The target was a RiboL-PSP-HEPN domain-containing protein with this sequence: MKSIDSVQLFQKIDSVISDIKSFTLPQSATTYLAKFLVVYICGIYEEIIESTITEMVKNLNKNEVSNFVKKSLDKLFRNPNMDKIIELFSMFENQTWMAELKNLSQSSKTALNSIVENKNSLAHGQSLSMMTISDIENYYIQSKIVIEKIDDLLLQ

The starting design was a 93-residue minibinder: MSDEYEKLMKKFLKMARIILKMLKKEKKKKKKNRDDGDDPDDDELEEILELAKKVTKLVSNMLGAFRSRFGRRSGDDDDDDFLFAIKLLLKLQ

Predicted structure:
């Protein structure tokens, strides 16, 4: 992973997970912390993808383009499941990038989609299956592979 | 877009209040056991208080990070509700 910002953002997720696991709390409280964690991870993934694209564009040394791209992504890019990522990256028209994203393991793609789906269910007030912190950590470990690939592709 | 993030922010506020109530209830439960002749030492009571502070700080940090993204994206005027949630979480400290 090539972006310093991306490394620092992943470290924030790691720190939150470590803190939650160190707490001795009733299960009902950890259930609510799990819900916070899902939304937090999804937001961090949005930030990593946006900042990595912006960093790539900034290397072209044209600030007006970088600012336009950043503001456009801030308004338009949401809920970074695999379909949204593929839709976004199709706009770059790079067939090698698309092939590498589509060839990612099914477990990493499913984990990413699960995080985004759980965040969307919370936003819409739908009832969720109880997820443990351990369940979310497993989804995070698998789904971050997608985000790391994006960073690698964009910042070659 | 703003409407979806506003709904999520209000749900976060509600969940944060529930977590704080659970921590306060746990603190009262330990204090009651002390009064009933079970005598937890001062270190046990201090550990519960420090745990409550750590959880409050963690939830406040996660809410702060979400607020930063929400403010950048929407230009929405819901900042007062978000600041109120942060102030409530900090009062548990």
């Amino acid at each position: 992973m090539k972006s310093i910002d991306s490394v620092q953002l992943f470290q924030k997720i790691d720190s939150v997970i470590s803190d939650i696991k160190s707490f001795t709390l009733p299960q009902s409280a950890t259930t609510y912390l799990a819900k916070f964690l899902v939304v937090y991870i999804c937001g961090i993934y949005e930030e990593i993808i946006e900042s990595t694209i912006t960093e790539m564009v900034k290397n072209l040394n044209k600030n007006e383009v970088s600012n336009f791209v950043k503001k456009s992504l801030d308004k338009l890019f949401r809920n970074p499941n695999m379909d949204k990522i593929i839709e976004l990256f199709s706009m770059f028209e790079n067939q090698t990038w698309m092939a590498e994203l589509k060839n990612l393991s099914q477990s990493s793609k499913t984990a990413l989609n699960s995080i985004v789906e759980n965040k969307n269910s919370l936003a819409h007030g739908q009832s969720l299956s109880m997820m443990t912190i351990s369940d979310i950590e497993n989804y995070y470990i698998q789904s971050k592979i997608v985000i790391e690939k994006i960073d690698d592709l964009l910042l070659q | 877009m703003s409407d979806e993030y506003e709904k999520l922010m209000k749900k976060f506020l509600k969940m944060a209040r529930i977590i704080l109530k659970m921590l306060k209830k746990e603190k009262k439960k330990k204090k009651k056991n002390r009064d009933d002749g079970d005598d937890p030492d001062d270190d046990e009571l201090e550990e519960i208080l420090e745990l409550a502070k750590k959880v409050t700080k963690l939830v406040s940090n996660m809410l702060g990070a979400f607020r930063s993204r929400f403010g950048r994206r929407s230009g929405d005027d819901d900042d007062d509700d978000f600041l109120f949630a942060i102030k409530l979480l900090l009062k548990l400290q």

The site was a mostly helical surface, hydrophobic in the middle and acidic at one edge. The binder's first helix lay along target residues Tyr32, Phe36, Val39 and Leu122. Its second helix ran from the target's Phe23 and Leu25, past Phe36 and Tyr40, to Glu46, Glu47 and Glu50. All structures and effects described here were predicted computationally, and none was verified by experiment. Each mutant was made from, and compared with, the best design up to that point, called the working design.

The first substitution, Ile19Pro, replaced a first-helix residue that rested against the target's Tyr32, Leu33 and Phe36. It was predicted to be unfavorable for binding and was dropped. The mutant could not be placed reliably on the target. Proline lacks a backbone amide hydrogen, so it probably disturbed the helix as well as the local packing.

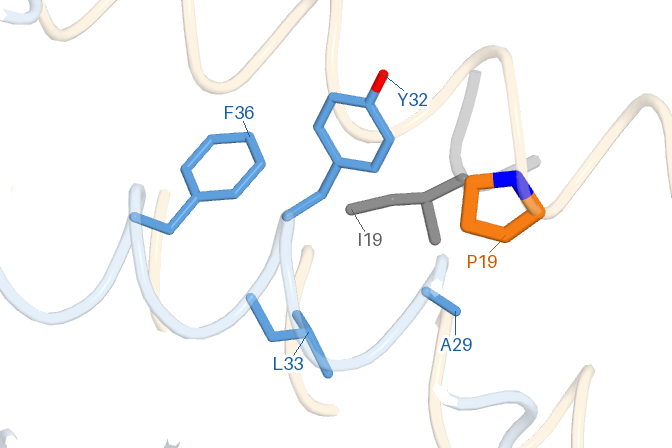
Ile19Pro, laid onto the earlier design's pose, with the old side chain in gray, the new one in orange and target residues Ala29, Tyr32, Leu33 and Phe36 in blue. The close-ups each come from a single predicted structure, whose polar contacts are dashed; the discussion ignores those that don't recur across predictions.

Leu8Glu changed a leucine earlier in the same helix that touched the target's Val39, Leu122 and Ala123. Predicted binding deteriorated relative to the working design, and no dependable bound arrangement emerged. A likely reason was the cost of taking a carboxylate out of water and setting it among nonpolar side chains.

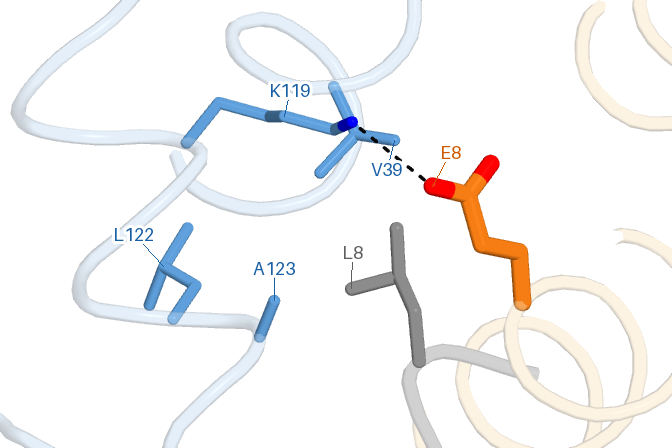
Leu8Glu beside target residues Val39, Lys119, Leu122 and Ala123.

Val55Met/Arg73Leu altered the second helix. Val55 sat against the target's Phe23 and Leu25. Arg73 formed salt bridges with target Glu46 and Glu50, hydrogen-bonded to the backbone of Phe77 and lay against the like-charged Arg78. Checked in silico, the pair looked like a downgrade, and its position on the target was uncertain. Crowding by methionine or loss of the arginine's polar contacts could have been responsible, but the two were not separated.

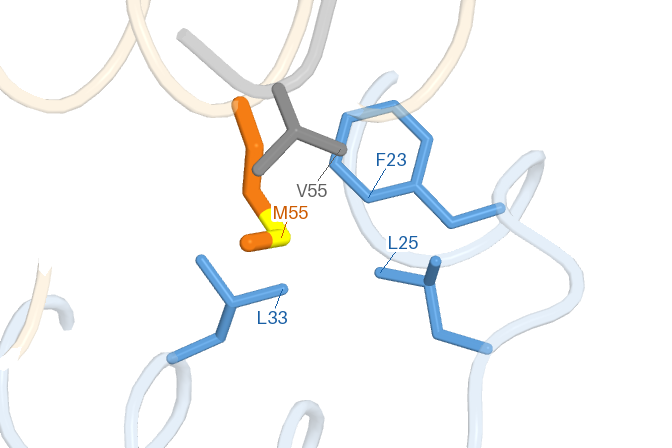
Val55Met with target residues Phe23, Leu25 and Leu33.

Glu4Leu/Leu8His returned to the first helix. Glu4 only grazed the target around Asn79, Lys119 and His124, while Leu8 occupied the target's Val39, Leu122 and Ala123 patch. Computationally, this mutant bound less well than the working design, which was still the starting sequence. Its contacts could not be assigned with confidence. Together with Leu8Glu, the result suggested that position 8 preferred a nonpolar side chain, although Glu4Leu may have contributed.

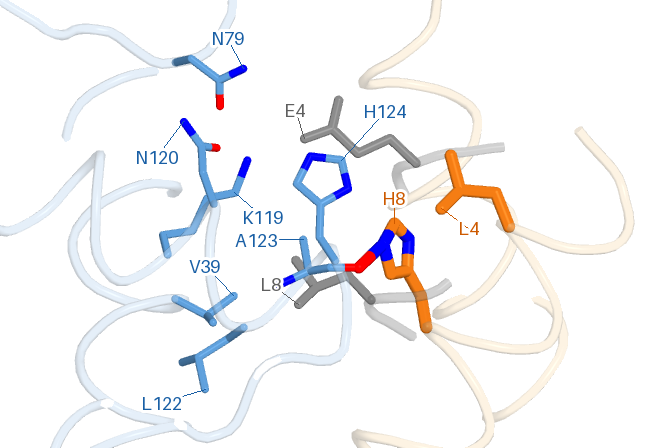
Glu4Leu/Leu8His among target residues including Val39, Asn79, Leu122, Ala123 and His124.

Phe12Leu replaced a first-helix aromatic ring that met the target's Phe36 and Val39. The mutant's predicted affinity was higher, and it became the working design. Leu12 touched the same residues, and elsewhere the binder's Arg72 no longer sat near the like-charged target Lys70. The contacts did not clearly explain the gain, though a smaller hydrophobic side chain may have let the helix settle more comfortably.

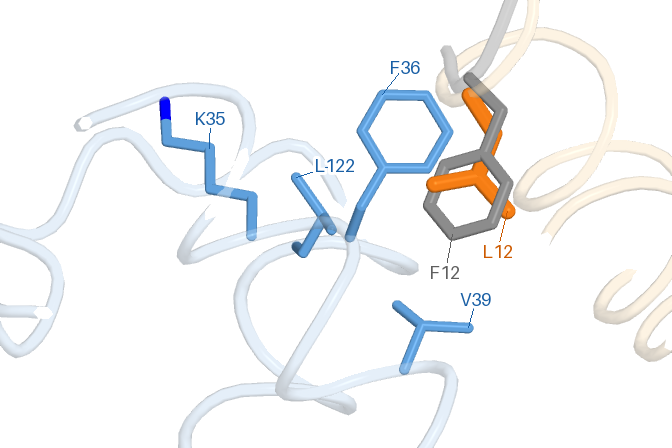
Phe12Leu with target residues Lys35, Phe36, Val39 and Leu122.

Leu58Gln/Leu63Phe changed two second-helix leucines. Leu58 lay against the target's Val16, Ile20 and Phe23, and Leu63 against its Phe36. Given these substitutions, the binder was expected to bind far worse, and no convincing complex was found. Glutamine may have put a polar group in a greasy patch, or phenylalanine may have been too bulky beside target Phe36. Neither was tested alone.

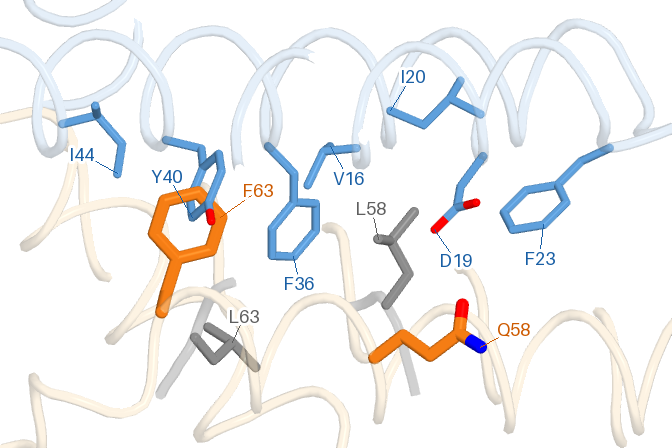
Leu58Gln/Leu63Phe, laid onto the earlier design's pose, with target residues including Val16, Ile20, Phe23 and Phe36.

Ile18Gly removed a first-helix side chain that leaned on the target's Tyr32. It was predicted to be strongly unfavorable, and the binder's placement became unreliable. Glycine offers no side chain to cover an aromatic ring and also tends to loosen a helix, so both effects plausibly played a part.

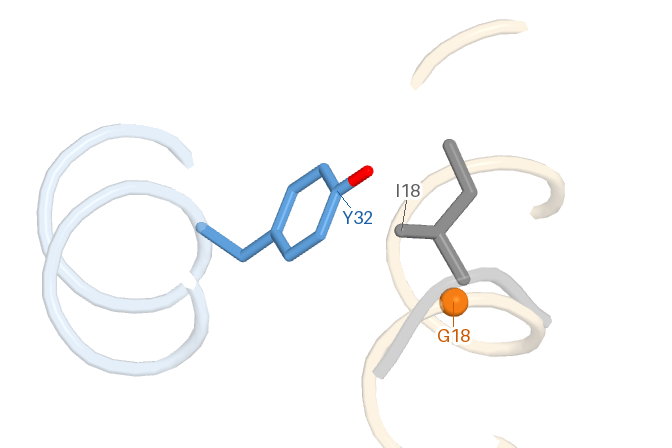
Ile18Gly next to target Tyr32.

Met15Glu, one helical turn away, replaced a methionine nestled among the target's Tyr32, Lys35, Phe36 and Leu122. Modelled binding deteriorated sharply, leaving no trustworthy picture of the new contacts. Although target Lys35 offered a possible charge partner, the surroundings were largely nonpolar, and burying glutamate there probably cost more than a salt bridge could repay.

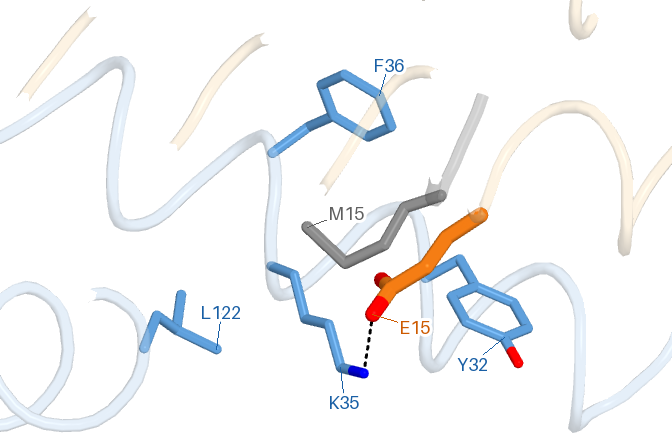
Met15Glu with target residues Tyr32, Lys35, Phe36 and Leu122.

Met1Gln/Arg69Gln combined a terminal change with one in the second helix. Met1 only brushed the target's Lys75 and Arg78, whereas Arg69 lay along target Gly43, Glu46 and Glu47 and formed salt bridges with Glu46 and Glu50. In silico, this looked like a large downgrade, with no well-defined binding mode. Lost charge pairing at the acidic edge seemed the likelier cause, but Arg69Gln was not tested on its own.

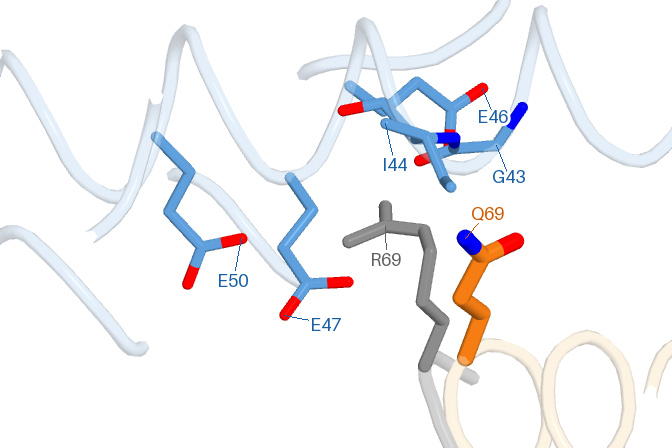
Arg69Gln with target residues Gly43, Ile44, Glu46, Glu47 and Glu50.

Met22Ile changed a residue late in the first helix that contacted the target's Ser28, Ala29 and Tyr32. Computationally, the mutant bound better than the working design, so the substitution was carried forward with Phe12Leu. Ile22 kept target Ser28 and Ala29 and exchanged Tyr32 for Pro26, which the binder's Glu26 now also touched. Binder Arg72 was again near target Lys70. The shorter, branched side chain may have let this end of the helix fit more closely against the target's loop.

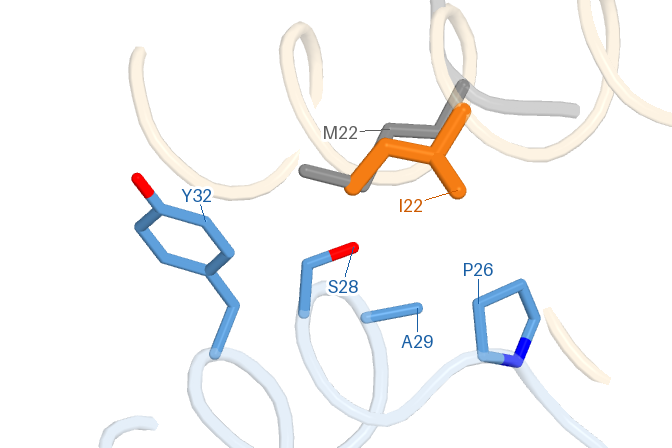
Met22Ile with target residues Pro26, Ser28, Ala29 and Tyr32.

Ile19Leu/Glu26Met altered the helical turns on either side of Ile22. Ile19 touched the target's Tyr32, Leu33 and Phe36, and Glu26 touched its Pro26. Computed affinity was higher, and this mutant became the working design. Leu19 now met target Ala29, while Met26 covered target Leu25 and Pro26. The binder's Ile22 shifted from target Pro26 to Tyr32, its Met62 gained target Val16, and its Lys11 left target Leu122 and Ala123. Methionine plausibly suited the nonpolar loop better than glutamate, and leucine, unlike proline, favors a helix, but neither substitution could be credited alone.

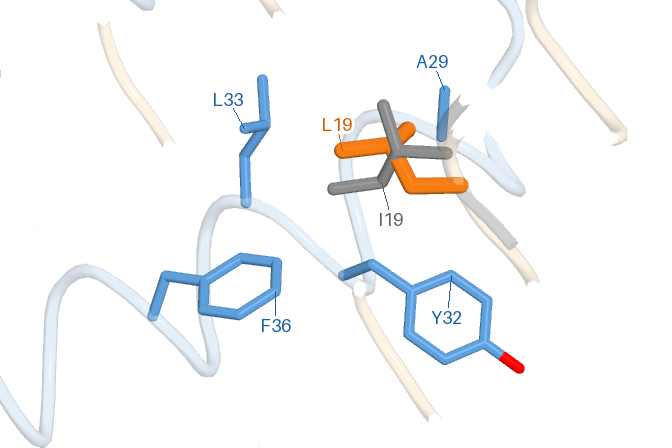
Ile19Leu with target residues Ala29, Tyr32, Leu33 and Phe36.

Leu51Gln replaced a second-helix leucine that rested on the target's Phe23 and Leu25. With this substitution, the binder was expected to bind about as well as before, and the working design stayed unchanged. Gln51 touched target Phe23 and Thr24 and hydrogen-bonded to the Thr24 backbone. Elsewhere, binder Glu4 gained a hydrogen bond to target His124, and binder Met62 lost target Val16. The new polar contacts may have roughly offset the lost hydrophobic ones.

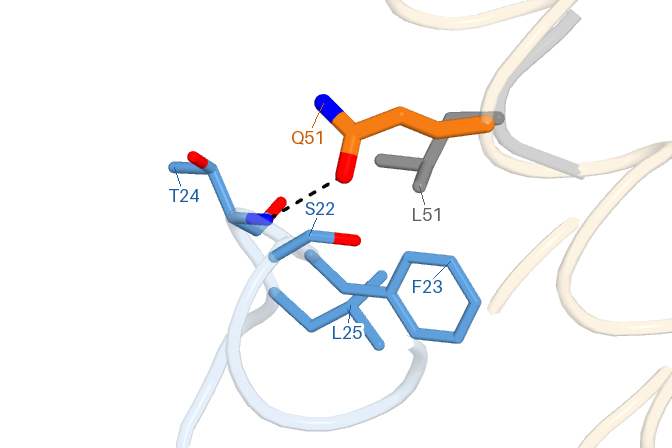
Leu51Gln with target residues Ser22, Phe23, Thr24 and Leu25.

Tyr5Asp changed a tyrosine early in the first helix that lay against the target's Arg78. It was predicted to be neutral for binding and was not kept. Asp5 formed a salt bridge with that arginine, binder Arg73 formed one with target Glu46, and binder Lys11 regained target Ala123. Salt bridges at the rim of an interface compete with water, which may explain why they brought no net benefit.

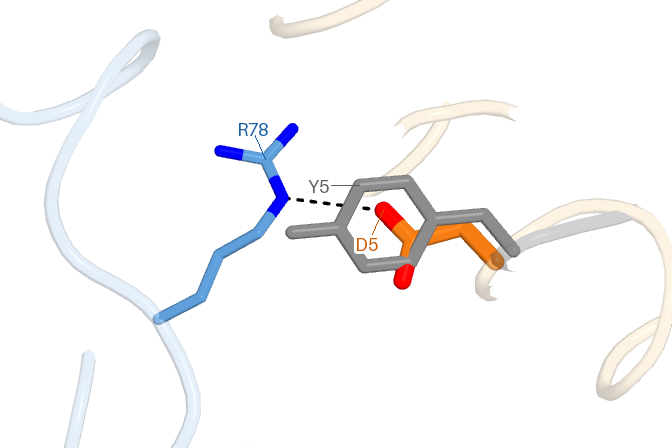
Tyr5Asp next to target Arg78.

Met15Ala/Lys54Arg involved both helices. Met15 contacted the target's Tyr32, Lys35 and Phe36, and Lys54 its Phe23. Predicted binding held steady, so the working design was retained. Ala15 still touched target Tyr32 and Phe36, and binder Leu19 reached target Leu33. Arg54 kept target Phe23 while adding a salt bridge to Asp19 and a hydrogen bond to Ser22. Position 15 may have tolerated a small nonpolar residue better than a charged one, or the arginine may have masked a loss.

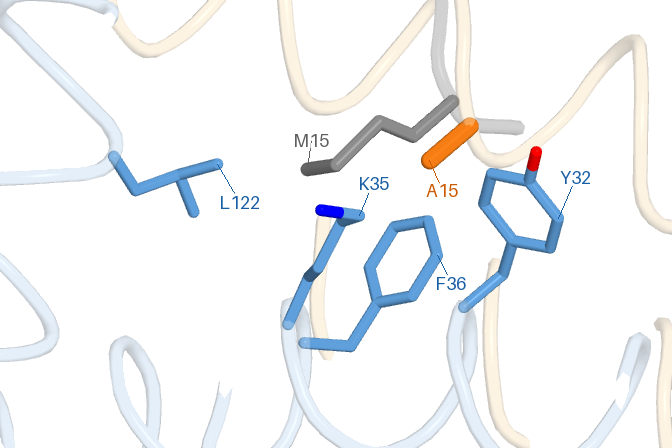
Met15Ala with target residues Tyr32, Lys35, Phe36 and Leu122.

Leu12Ile/Arg73Lys also made one change in each helix. Leu12 sat against the target's Phe36 and Val39, while Arg73 by now merely lay near the like-charged target Arg78. The pair looked like a downgrade in silico and was discarded. Ile12 kept target Val39 but lost Phe36, and Lys73 scarcely reached target Lys75. Isoleucine branches closer to the backbone than leucine and may have fitted less well, although a contribution from lysine could not be excluded.

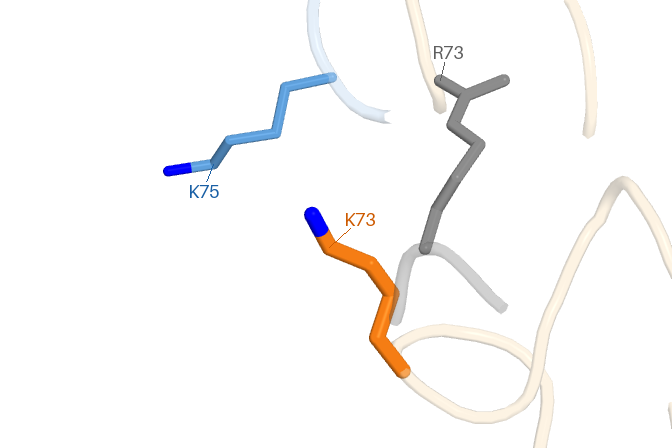
Arg73Lys near target Lys75, with the old binder laid onto the new pose.

The best design overall carried Phe12Leu/Ile19Leu/Met22Ile/Glu26Met. It had a confidently modelled interface and was predicted to bind far better than the starting design. Its sequence was: MSDEYEKLMKKLLKMARILLKILKKMKKKKKKNRDDGDDPDDDELEEILELAKKVTKLVSNMLGAFRSRFGRRSGDDDDDDFLFAIKLLLKLQ

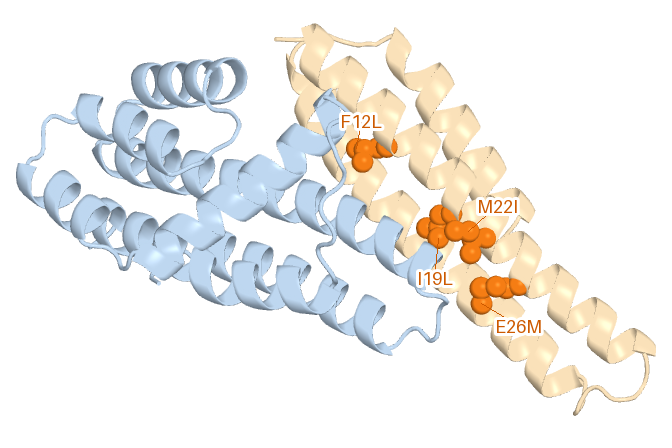
The whole final complex, with the target in pale blue, the binder in pale orange and the side chains that differ from the start as orange spheres.

Against this target, the predictions favored two intact helices presenting a continuous hydrophobic face. On the binder's first helix, that meant leucines at positions 8 and 12 against the target's Phe36, Val39 and Leu122 region, and nonpolar side chains at 15 and 18 over its Tyr32. Binder Leu19, Ile22 and Met26 extended this face to target Ala29, Leu25 and Pro26. On the second helix, the favored design kept hydrophobic residues at 55, 58, 59, 62 and 63 across the surface around target Phe23 and Phe36, with Arg69 facing target Glu46 and Glu50.

Binder positions 5, 51 and 54 accepted new polar contacts in mutants that showed no predicted gain. The predictions argued against proline or glycine in the contacting part of the first helix, and against glutamate at 8 or 15. Less directly, because the evidence came from paired substitutions, they also disfavored polar residues at 8 or 58, extra bulk at 55 or 63, isoleucine at 12 and loss of positive charge opposite the target's acidic edge.